# Lab notebook: a nanobody on the RelE toxin, edit by edit

The surface under study is a patch of the target where a strand carrying E5, L6, K7 and F8 lies beside helices that contribute K10, L13, W16, S28 and M32. It is greasy in the middle, with charged residues along one side. The target is the mRNA interferase RelE/StbE from Pseudomonadota, a bacterial toxin that cuts messenger RNA.

Target sequence: MKTYELKFRKNALKEWNRLDATVRRQLSRKLMERLVEPRVESARLSDMPGCYKIKLVASGYRLIYQVIDGELVVLVIAIGKREADAAYRKAHIRLK

The binder is a nanobody, numbered here straight along its chain rather than by an antibody scheme.

Starting binder sequence: QVQLVESGGGVVQAGGSLRLSCAASGSISDQDIVAWYRQAPGNVRRLVAAIRIVIDQINYEDSVRGRFTISRDNAENTVSLQMNSLKPEDTAIYYCNVRSPYGDTGGSSDSWGQGTQVTVSS

The predicted pose of the binder on its target:
Amino acid sequence: MKTYELKFRKNALKEWNRLDATVRRQLSRKLMERLVEPRVESARLSDMPGCYKIKLVASGYRLIYQVIDGELVVLVIAIGKREADAAYRKAHIRLK
Amino acid sequence: QVQLVESGGGVVQAGGSLRLSCAASGSISDQDIVAWYRQAPGNVRRLVAAIRIVIDQINYEDSVRGRFTISRDNAENTVSLQMNSLKPEDTAIYYCNVRSPYGDTGGSSDSWGQGTQVTVSS
């Protein structure tokens, strides 16, 4: 059984650390699932190859990660609230 | 690079207990994973227990679950492994390991100690 390693970009880890505990727990549970099966088609971001999202409907948070198969890494790129596509915009900038 | 020094190994009879300690030269609160591995003679190094700090998860190898407890103390910069109900098959060199949360290039993400011997006699 392969399990991907979880890694963060520096700014994404800062965003993670500012989350309240409830949001962090919810994202952690979803991330653990993605470390086993990271490529979820319904979560794919069409204009960012290899990137996927996790959404928390109640809190409005989104987390964007990149899958790096050659290294078996799930790399968290950005975390933000749904408003103004904050996480999406951050991830797009950080990947360029 | 964090330097790690293990201690607390020794010889103990089956059913006994030992507490391993790992002292780190740098802050372990900046790491994602702190872990104990072990290597028995003639075998590969295997994970025993890990704390995944960033996502707040603790994992144990099946054979030690319920007998071993991993913990960390941020103030003392230490990682500990409490080993209860020891069995002869727990005999191994135990290694402390820390890994970085960052996925940037360069910089080694792994630091290892030199190991401490645990021997469990019948």
């Amino acid at each position: 059984m392969k399990t991907y390693e979880l890694k963060f970009r520096k700014n994404a880890l800062k965003e993670w650390n500012r989350l309240d505990a409830t949001v962090r727990r919810q994202l952690s549970r979803k991330l653990m699932e993605r470390l086993v099966e990271p490529r979820v088609e319904s979560a794919r971001l069409s204009d960012m190859p290899g990137c996927y999202k996790i959404k928390l409907v109640a809190s409005g948070y989104r987390l964007i990660y990149q899958v790096i198969d050659g290294e078996l890494v799930v790399l968290v790129i950005a975390i933000g609230k749904r408003e103004a596509d904050a996480a999406y915009r951050k991830a797009h900038i950080r990947l360029k | 690079q964090v330097q790690l020094v293990e201690s607390g190994g020794g010889v103990v009879q089956a059913g006994g207990s030992l507490r391993l300690s790992c002292a780190a030269s740098g802050s372990i609160s900046d790491q994602d994973i702190v872990a104990w591995y072990r290597q028995a003679p003639g075998n590969v190094r295997r994970l025993v227990a890990a704390i995944r700090i960033v996502i707040d998860q603790i994992n144990y190898e099946d054979s030690v679950r319920g007998r071993f407890t991993i913990s960390r103390d941020n103030a003392e910069n230490t990682v500990s492994l409490q080993m209860n109900s020891l069995k002869p098959e727990d005999t191994a060199i135990y290694y402390c390991n820390v890994r970085s949360p960052y996925g940037d290039t360069g910089g080694s993400s792994d630091s290892w100690g030199q190991g401490t011997q645990v021997t469990v006699s019948s």

In the starting model, two loops do the work. In CDR2, V54 rests against F8, L13 and W16, and its backbone hydrogen-bonds to W16. I55 sits among L6, W16, S28 and M32, and Q57 touches M32. In CDR3, R99 forms a salt bridge with E5, the backbones of S100, P101 and G103 hydrogen-bond to the strand at K7 and F8, and Y102 lies against K10 and L13.

All of this is computed, not measured: the structures are models, and so is every call on whether an edit strengthens, weakens or preserves binding. Each variant is compared with the baseline, the best design so far.

## I55N

If the binder is edited by I55N, in CDR2, it is predicted to bind the target much less strongly. The baseline stays as it is. I55 fills a greasy spot between L6, W16, S28 and M32, while N55 cannot be placed reliably by the model. Asparagine is polar, so it probably makes a poor substitute among these mostly nonpolar neighbors.

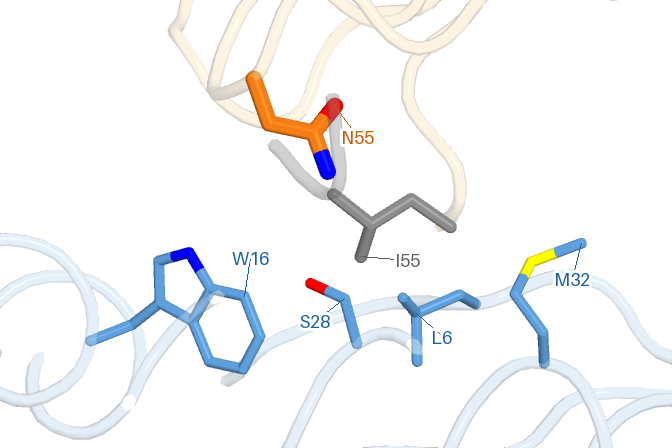
Close-up of I55N laid onto the earlier design's pose, with the old side chain gray, the new one orange, and target residues L6, W16, S28 and M32 blue. Only one of the repeated predictions is pictured each time, with dashes for its possible hydrogen bonds; only those that persist from model to model count as bonds in the text.

## R99Q with Y102W

What happens to predicted binding with R99Q and Y102W, both in CDR3, is that it goes down. The baseline is unchanged. Before the edits, R99 pairs with E5 and Y102 lies against K10 and L13; afterwards neither new side chain has a dependable position. Glutamine carries no charge to offer E5, which may contribute, but this variant cannot separate the two edits.

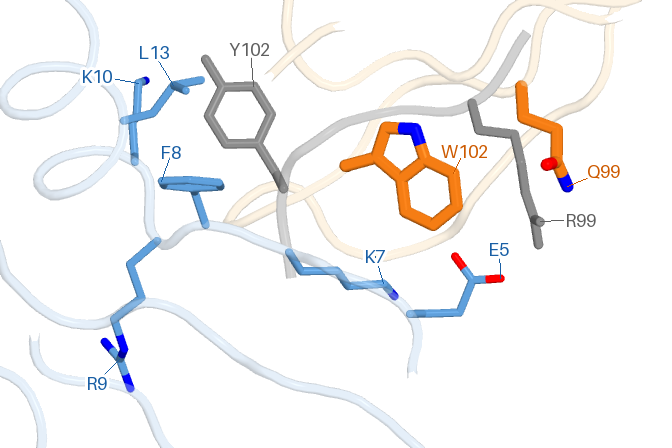
Close-up of R99Q and Y102W with target residues E5, K7, F8, R9, K10 and L13.

## R99D

R99D probably impairs binding, and the predicted drop is large. The baseline is kept. The edit replaces the arginine that forms a salt bridge with E5, and the model gives no trustworthy placement for D99. An aspartate here would set negative charge against negative charge, a likely reason for the loss.

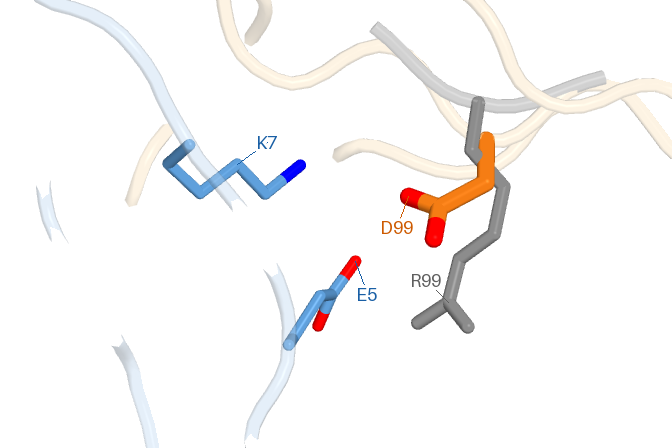
Close-up of R99D laid onto the earlier design's pose, with target residues E5 and K7.

## R99Y

If the binder is edited by R99Y, it is predicted to bind less strongly, though the fall is smaller than with R99D. The baseline still holds R99. Tyrosine is large but uncharged, so it cannot replace the salt bridge to E5, and its own position is uncertain. In this design, the positive charge itself seems to matter.

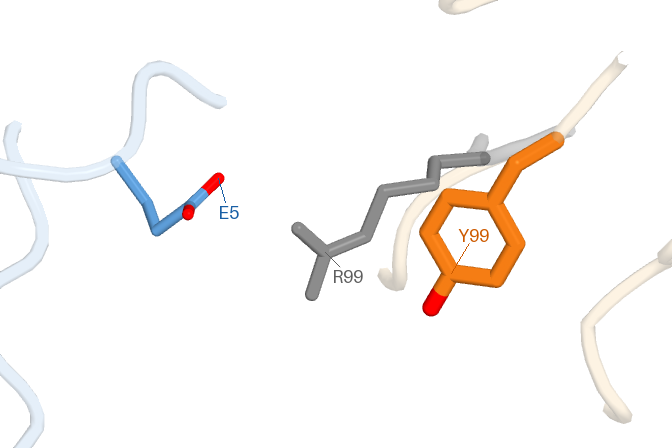
Close-up of R99Y with target residue E5.

## S100R with P101L

What happens to predicted binding with S100R and P101L, neighbors in CDR3, is that it goes up, by a large margin. Both edits are carried forward into the new baseline. The backbone hydrogen bonds from S100 to K7 and from P101 to F8 give way to a different arrangement. L101 now lies against E5 and K7, R100 has no lasting contact with the target, and the backbone of G107 hydrogen-bonds to K7.

Elsewhere, Q31 reaches L13 and R52 reaches L6, while V54 loses L13 and Y102 loses both K10 and L13. The gain probably reflects this wider resettling, and the two edits cannot be credited separately.

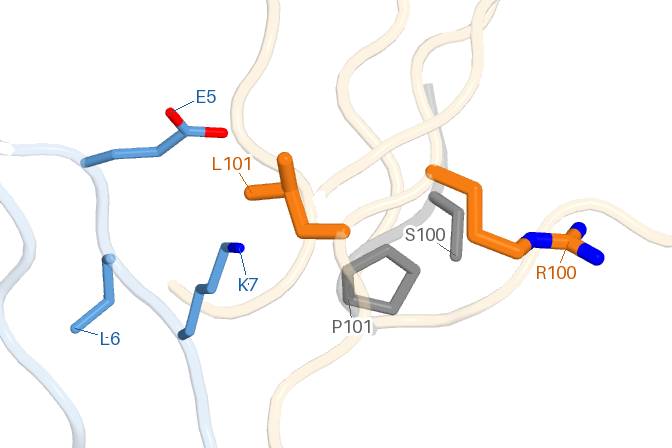
Close-up of S100R and P101L, the old binder laid onto the new pose, with target residues E5, L6 and K7.

## D56G with G103K

D56G in CDR2 with G103K in CDR3 probably impairs binding, and the predicted loss is large. Neither edit is kept. In the baseline, D56 only grazes M32, and G103 lies lightly alongside K7, F8 and L75. Neither replacement settles into a clear position. Lysine adds positive charge close to K7, a plausible problem, but D56G may also play a part.

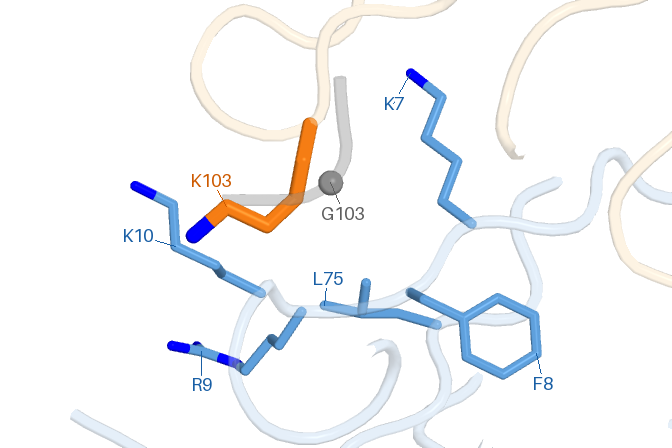
Close-up of G103K with target residues K7, F8, R9, K10 and L75.

## R52H with V54S

If the binder is edited by R52H and V54S, both in CDR2, it is predicted to bind much less strongly. The baseline keeps R52 and V54. R52 lies along L6, while V54 covers F8 and W16 and hydrogen-bonds to W16 through its backbone. The model is unsure where H52 and S54 go. Serine is smaller and more polar than valine, so it probably covers F8 and W16 less well, though the share of each edit is unknown.

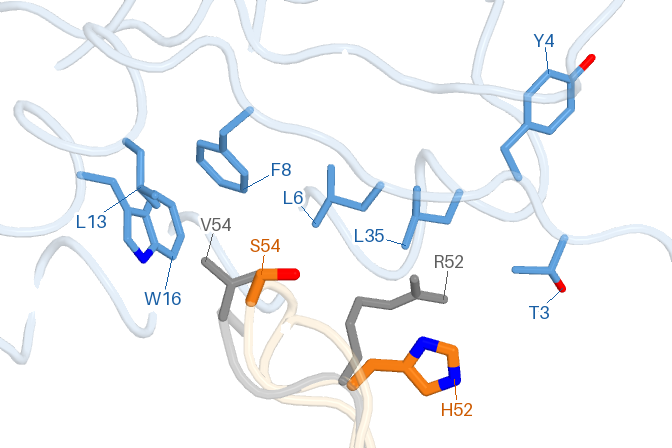
Close-up of R52H and V54S laid onto the earlier design's pose, with target residues T3, Y4, L6, F8, L13, W16 and L35.

## L101F

What happens to predicted binding with L101F is that it goes down sharply. L101 stays in the baseline. F101 still lies against K7 but loses E5, and the backbone hydrogen bond from G107 to K7 disappears too. The bulkier, flat ring probably does not fit this spot as leucine does.

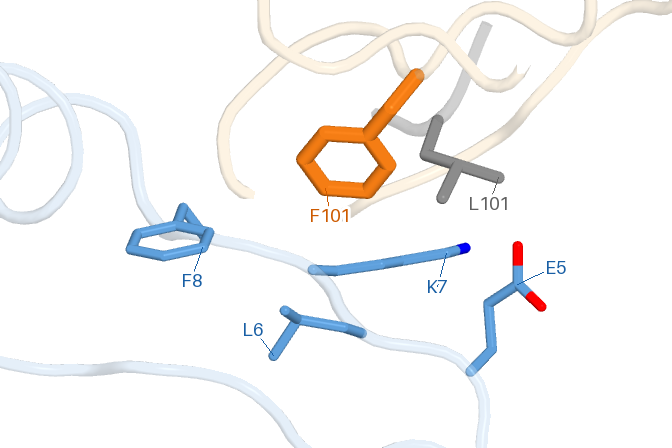
Close-up of L101F with target residues E5, L6, K7 and F8.

## V54Y with D104W

V54Y in CDR2 with D104W in CDR3 probably impairs binding, with a large predicted loss. Both edits are dropped. V54 covers F8 and W16, and the side chain of D104 hydrogen-bonds to the backbone of K10. Neither Y54 nor W104 is placed with confidence. Tryptophan lacks the acid's negative charge, which may cost something beside K10, but the edits arrive together.

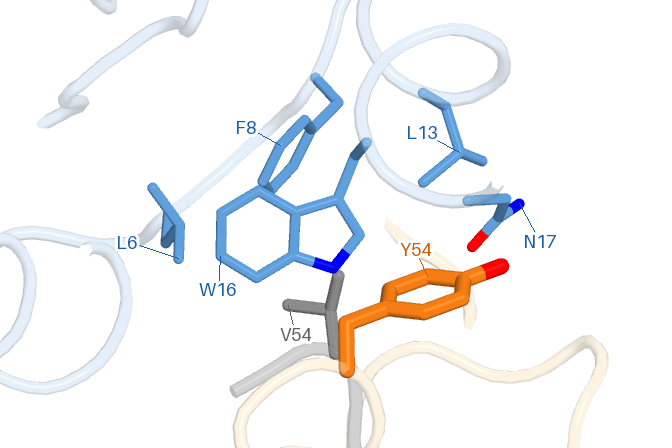
Close-up of V54Y laid onto the earlier design's pose, with target residues L6, F8, L13, W16 and N17.

## Y102D

If the binder is edited by Y102D, in CDR3, it is predicted to bind much more strongly. The edit joins S100R and P101L in the new baseline. The contacts do not explain the size of this gain: residue 102 comes only slightly near K7 both before and after. A negative charge in a neighborhood containing K7 and K10 may be favorable, but that is a tentative reading.

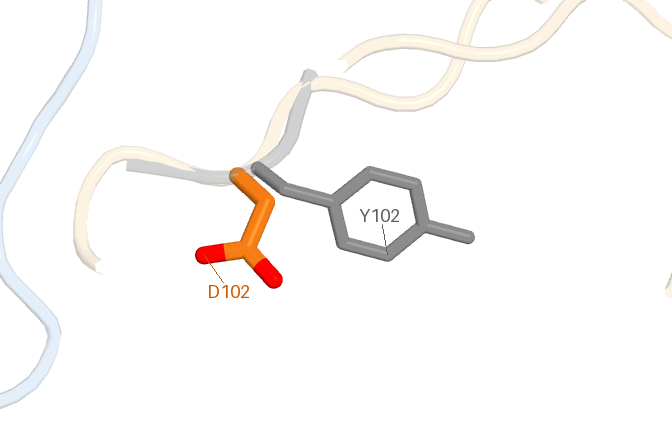
Close-up of Y102D, with no target residue close enough to be drawn.

## D30S with G103N

What happens to predicted binding with D30S in CDR1 and G103N in CDR3 is that it goes down, by a wide margin. The baseline is unchanged. D30 rests on L13 and hydrogen-bonds to N17, whereas S30 only grazes both. N103 gains contact with F8, yet Q31 loses its hydrogen bond to the backbone of F8, and D104 loses its own to the backbone of K10. Serine's shorter side chain may explain the weaker hold at position 30, but not necessarily the whole loss.

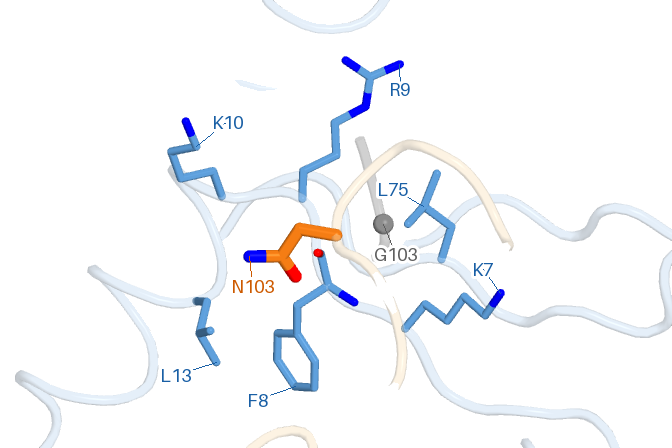
Close-up of G103N with target residues K7, F8, R9, K10, L13 and L75.

## D30N

D30N probably makes no difference to binding, so the baseline keeps D30. N30 retains the hydrogen bond to N17 but gives up the contact with L13. Asparagine is close to aspartate in size and still polar, so the prediction suggests that a negative charge is not essential here.

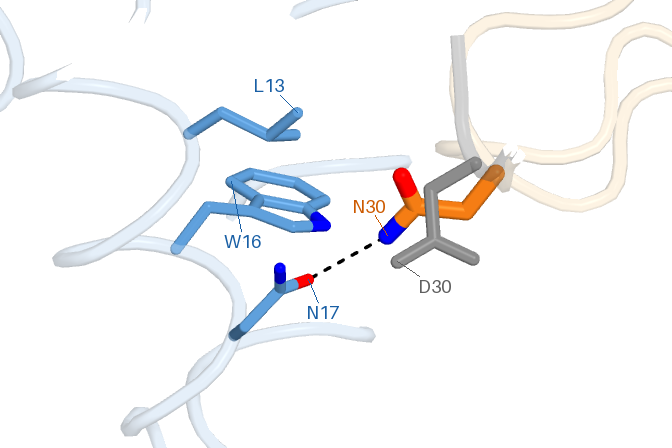
Close-up of D30N with target residues L13, W16 and N17.

## R52Q

If the binder is edited by R52Q, it is predicted to bind much less strongly. R52 remains in the baseline. Q52 exchanges the contact with the side of L6 for a hydrogen bond to L6's backbone, and D30 loses its bond to N17. Glutamine is shorter and uncharged, so it probably cannot do all that arginine does here.

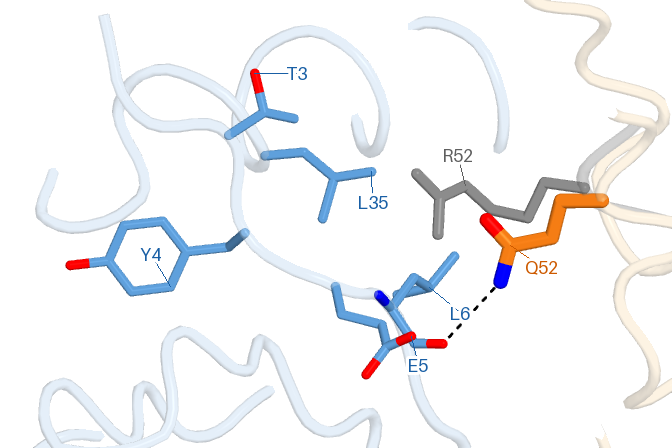
Close-up of R52Q with target residues T3, Y4, E5, L6 and L35.

## I33L with G106P

What happens to predicted binding with I33L in CDR1 and G106P in CDR3 is that it stays about where it was. The baseline does not change. Residue 33 lies only lightly against E5 either way. G106 loses its backbone hydrogen bond to K7, but T105 makes one instead. R52 also gains L35, while D30 loses N17 and D104 loses its packing on K10. These exchanges may roughly balance.

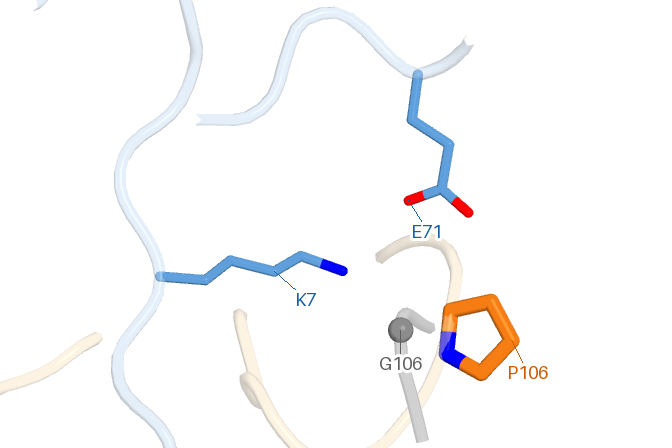
Close-up of G106P with target residues K7 and E71.

## I55N with G106Q

I55N with G106Q probably impairs binding, and the predicted loss is large. Neither edit is kept. I55 again leaves its place among L6, W16, S28 and M32, G106 gives up its backbone bond to K7, and neither new residue is placed clearly. Polar N55 is the likelier culprit, since I55N alone also fares badly in the starting design, but G106Q is never tested by itself.

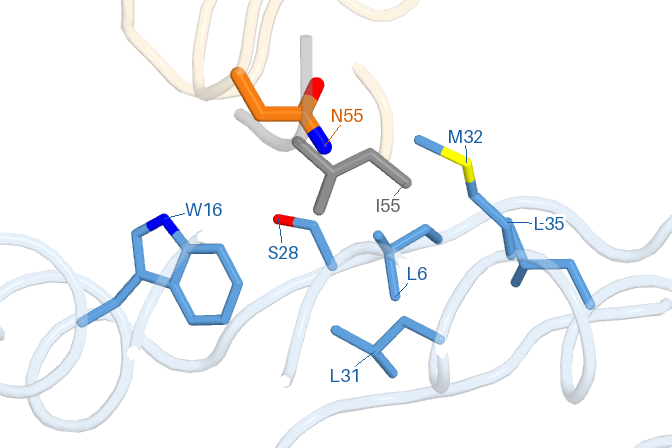
Close-up of I55N laid onto the earlier design's pose, with target residues L6, W16, S28, L31, M32 and L35.

## G103R

If the binder is edited by G103R, it is predicted to bind much less strongly. G103 stays. The new arginine sits close to K10, positive against positive, and such repulsion is a likely cause. L101 loses E5, and D104 loses both R9 and its hydrogen bond to the backbone of K10.

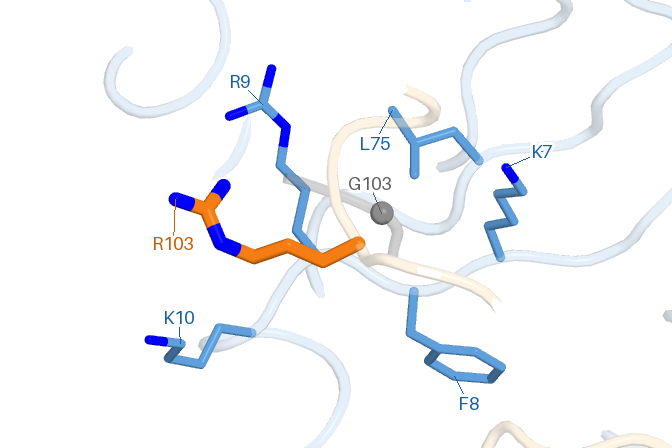
Close-up of G103R with target residues K7, F8, R9, K10 and L75.

## The final design

The last baseline is the best design overall: the starting binder plus S100R, P101L and Y102D. It is predicted to bind far more strongly than the start.

Final binder sequence: QVQLVESGGGVVQAGGSLRLSCAASGSISDQDIVAWYRQAPGNVRRLVAAIRIVIDQINYEDSVRGRFTISRDNAENTVSLQMNSLKPEDTAIYYCNVRRLDGDTGGSSDSWGQGTQVTVSS

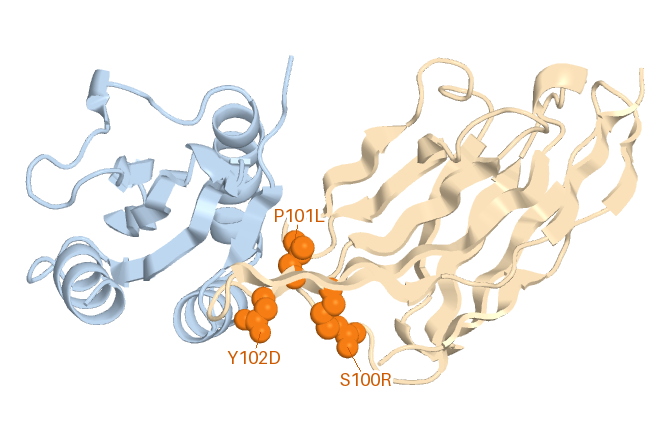
The whole final complex, with the target pale blue, the binder pale orange, and the side chains that differ from the start as orange spheres.

## What this target wants from a binder

The predictions favor a greasy CDR2 center. Position 55 wants an aliphatic side chain among L6, W16, S28 and M32; asparagine fares badly both times it appears. V54 covers F8 and W16, and neither serine nor tyrosine helps there, though each comes with a second edit. R52 is best left as arginine, since glutamine alone costs a great deal.

In CDR3, leucine at 101 suits the space by E5 and K7 better than phenylalanine. Its arrival with S100R leaves the credit shared. Aspartate is favored at 102, for reasons the contacts do not settle, and D104 appears useful beside R9 and K10. Glycine is the safest choice at 103: arginine alone is costly, and lysine and asparagine appear only in variants that lose. The backbones of G106 and G107 hold K7, although proline at 106 is tolerated alongside I33L.

In CDR1, position 30 wants a polar side chain that can reach N17, and aspartate and asparagine serve about equally well. R99 matters in the starting design, where it pairs with E5, but it is not retested after CDR3 resettles. Above all, the predictions advise against polar replacements in the greasy center and added positive charge beside K7, R9 and K10.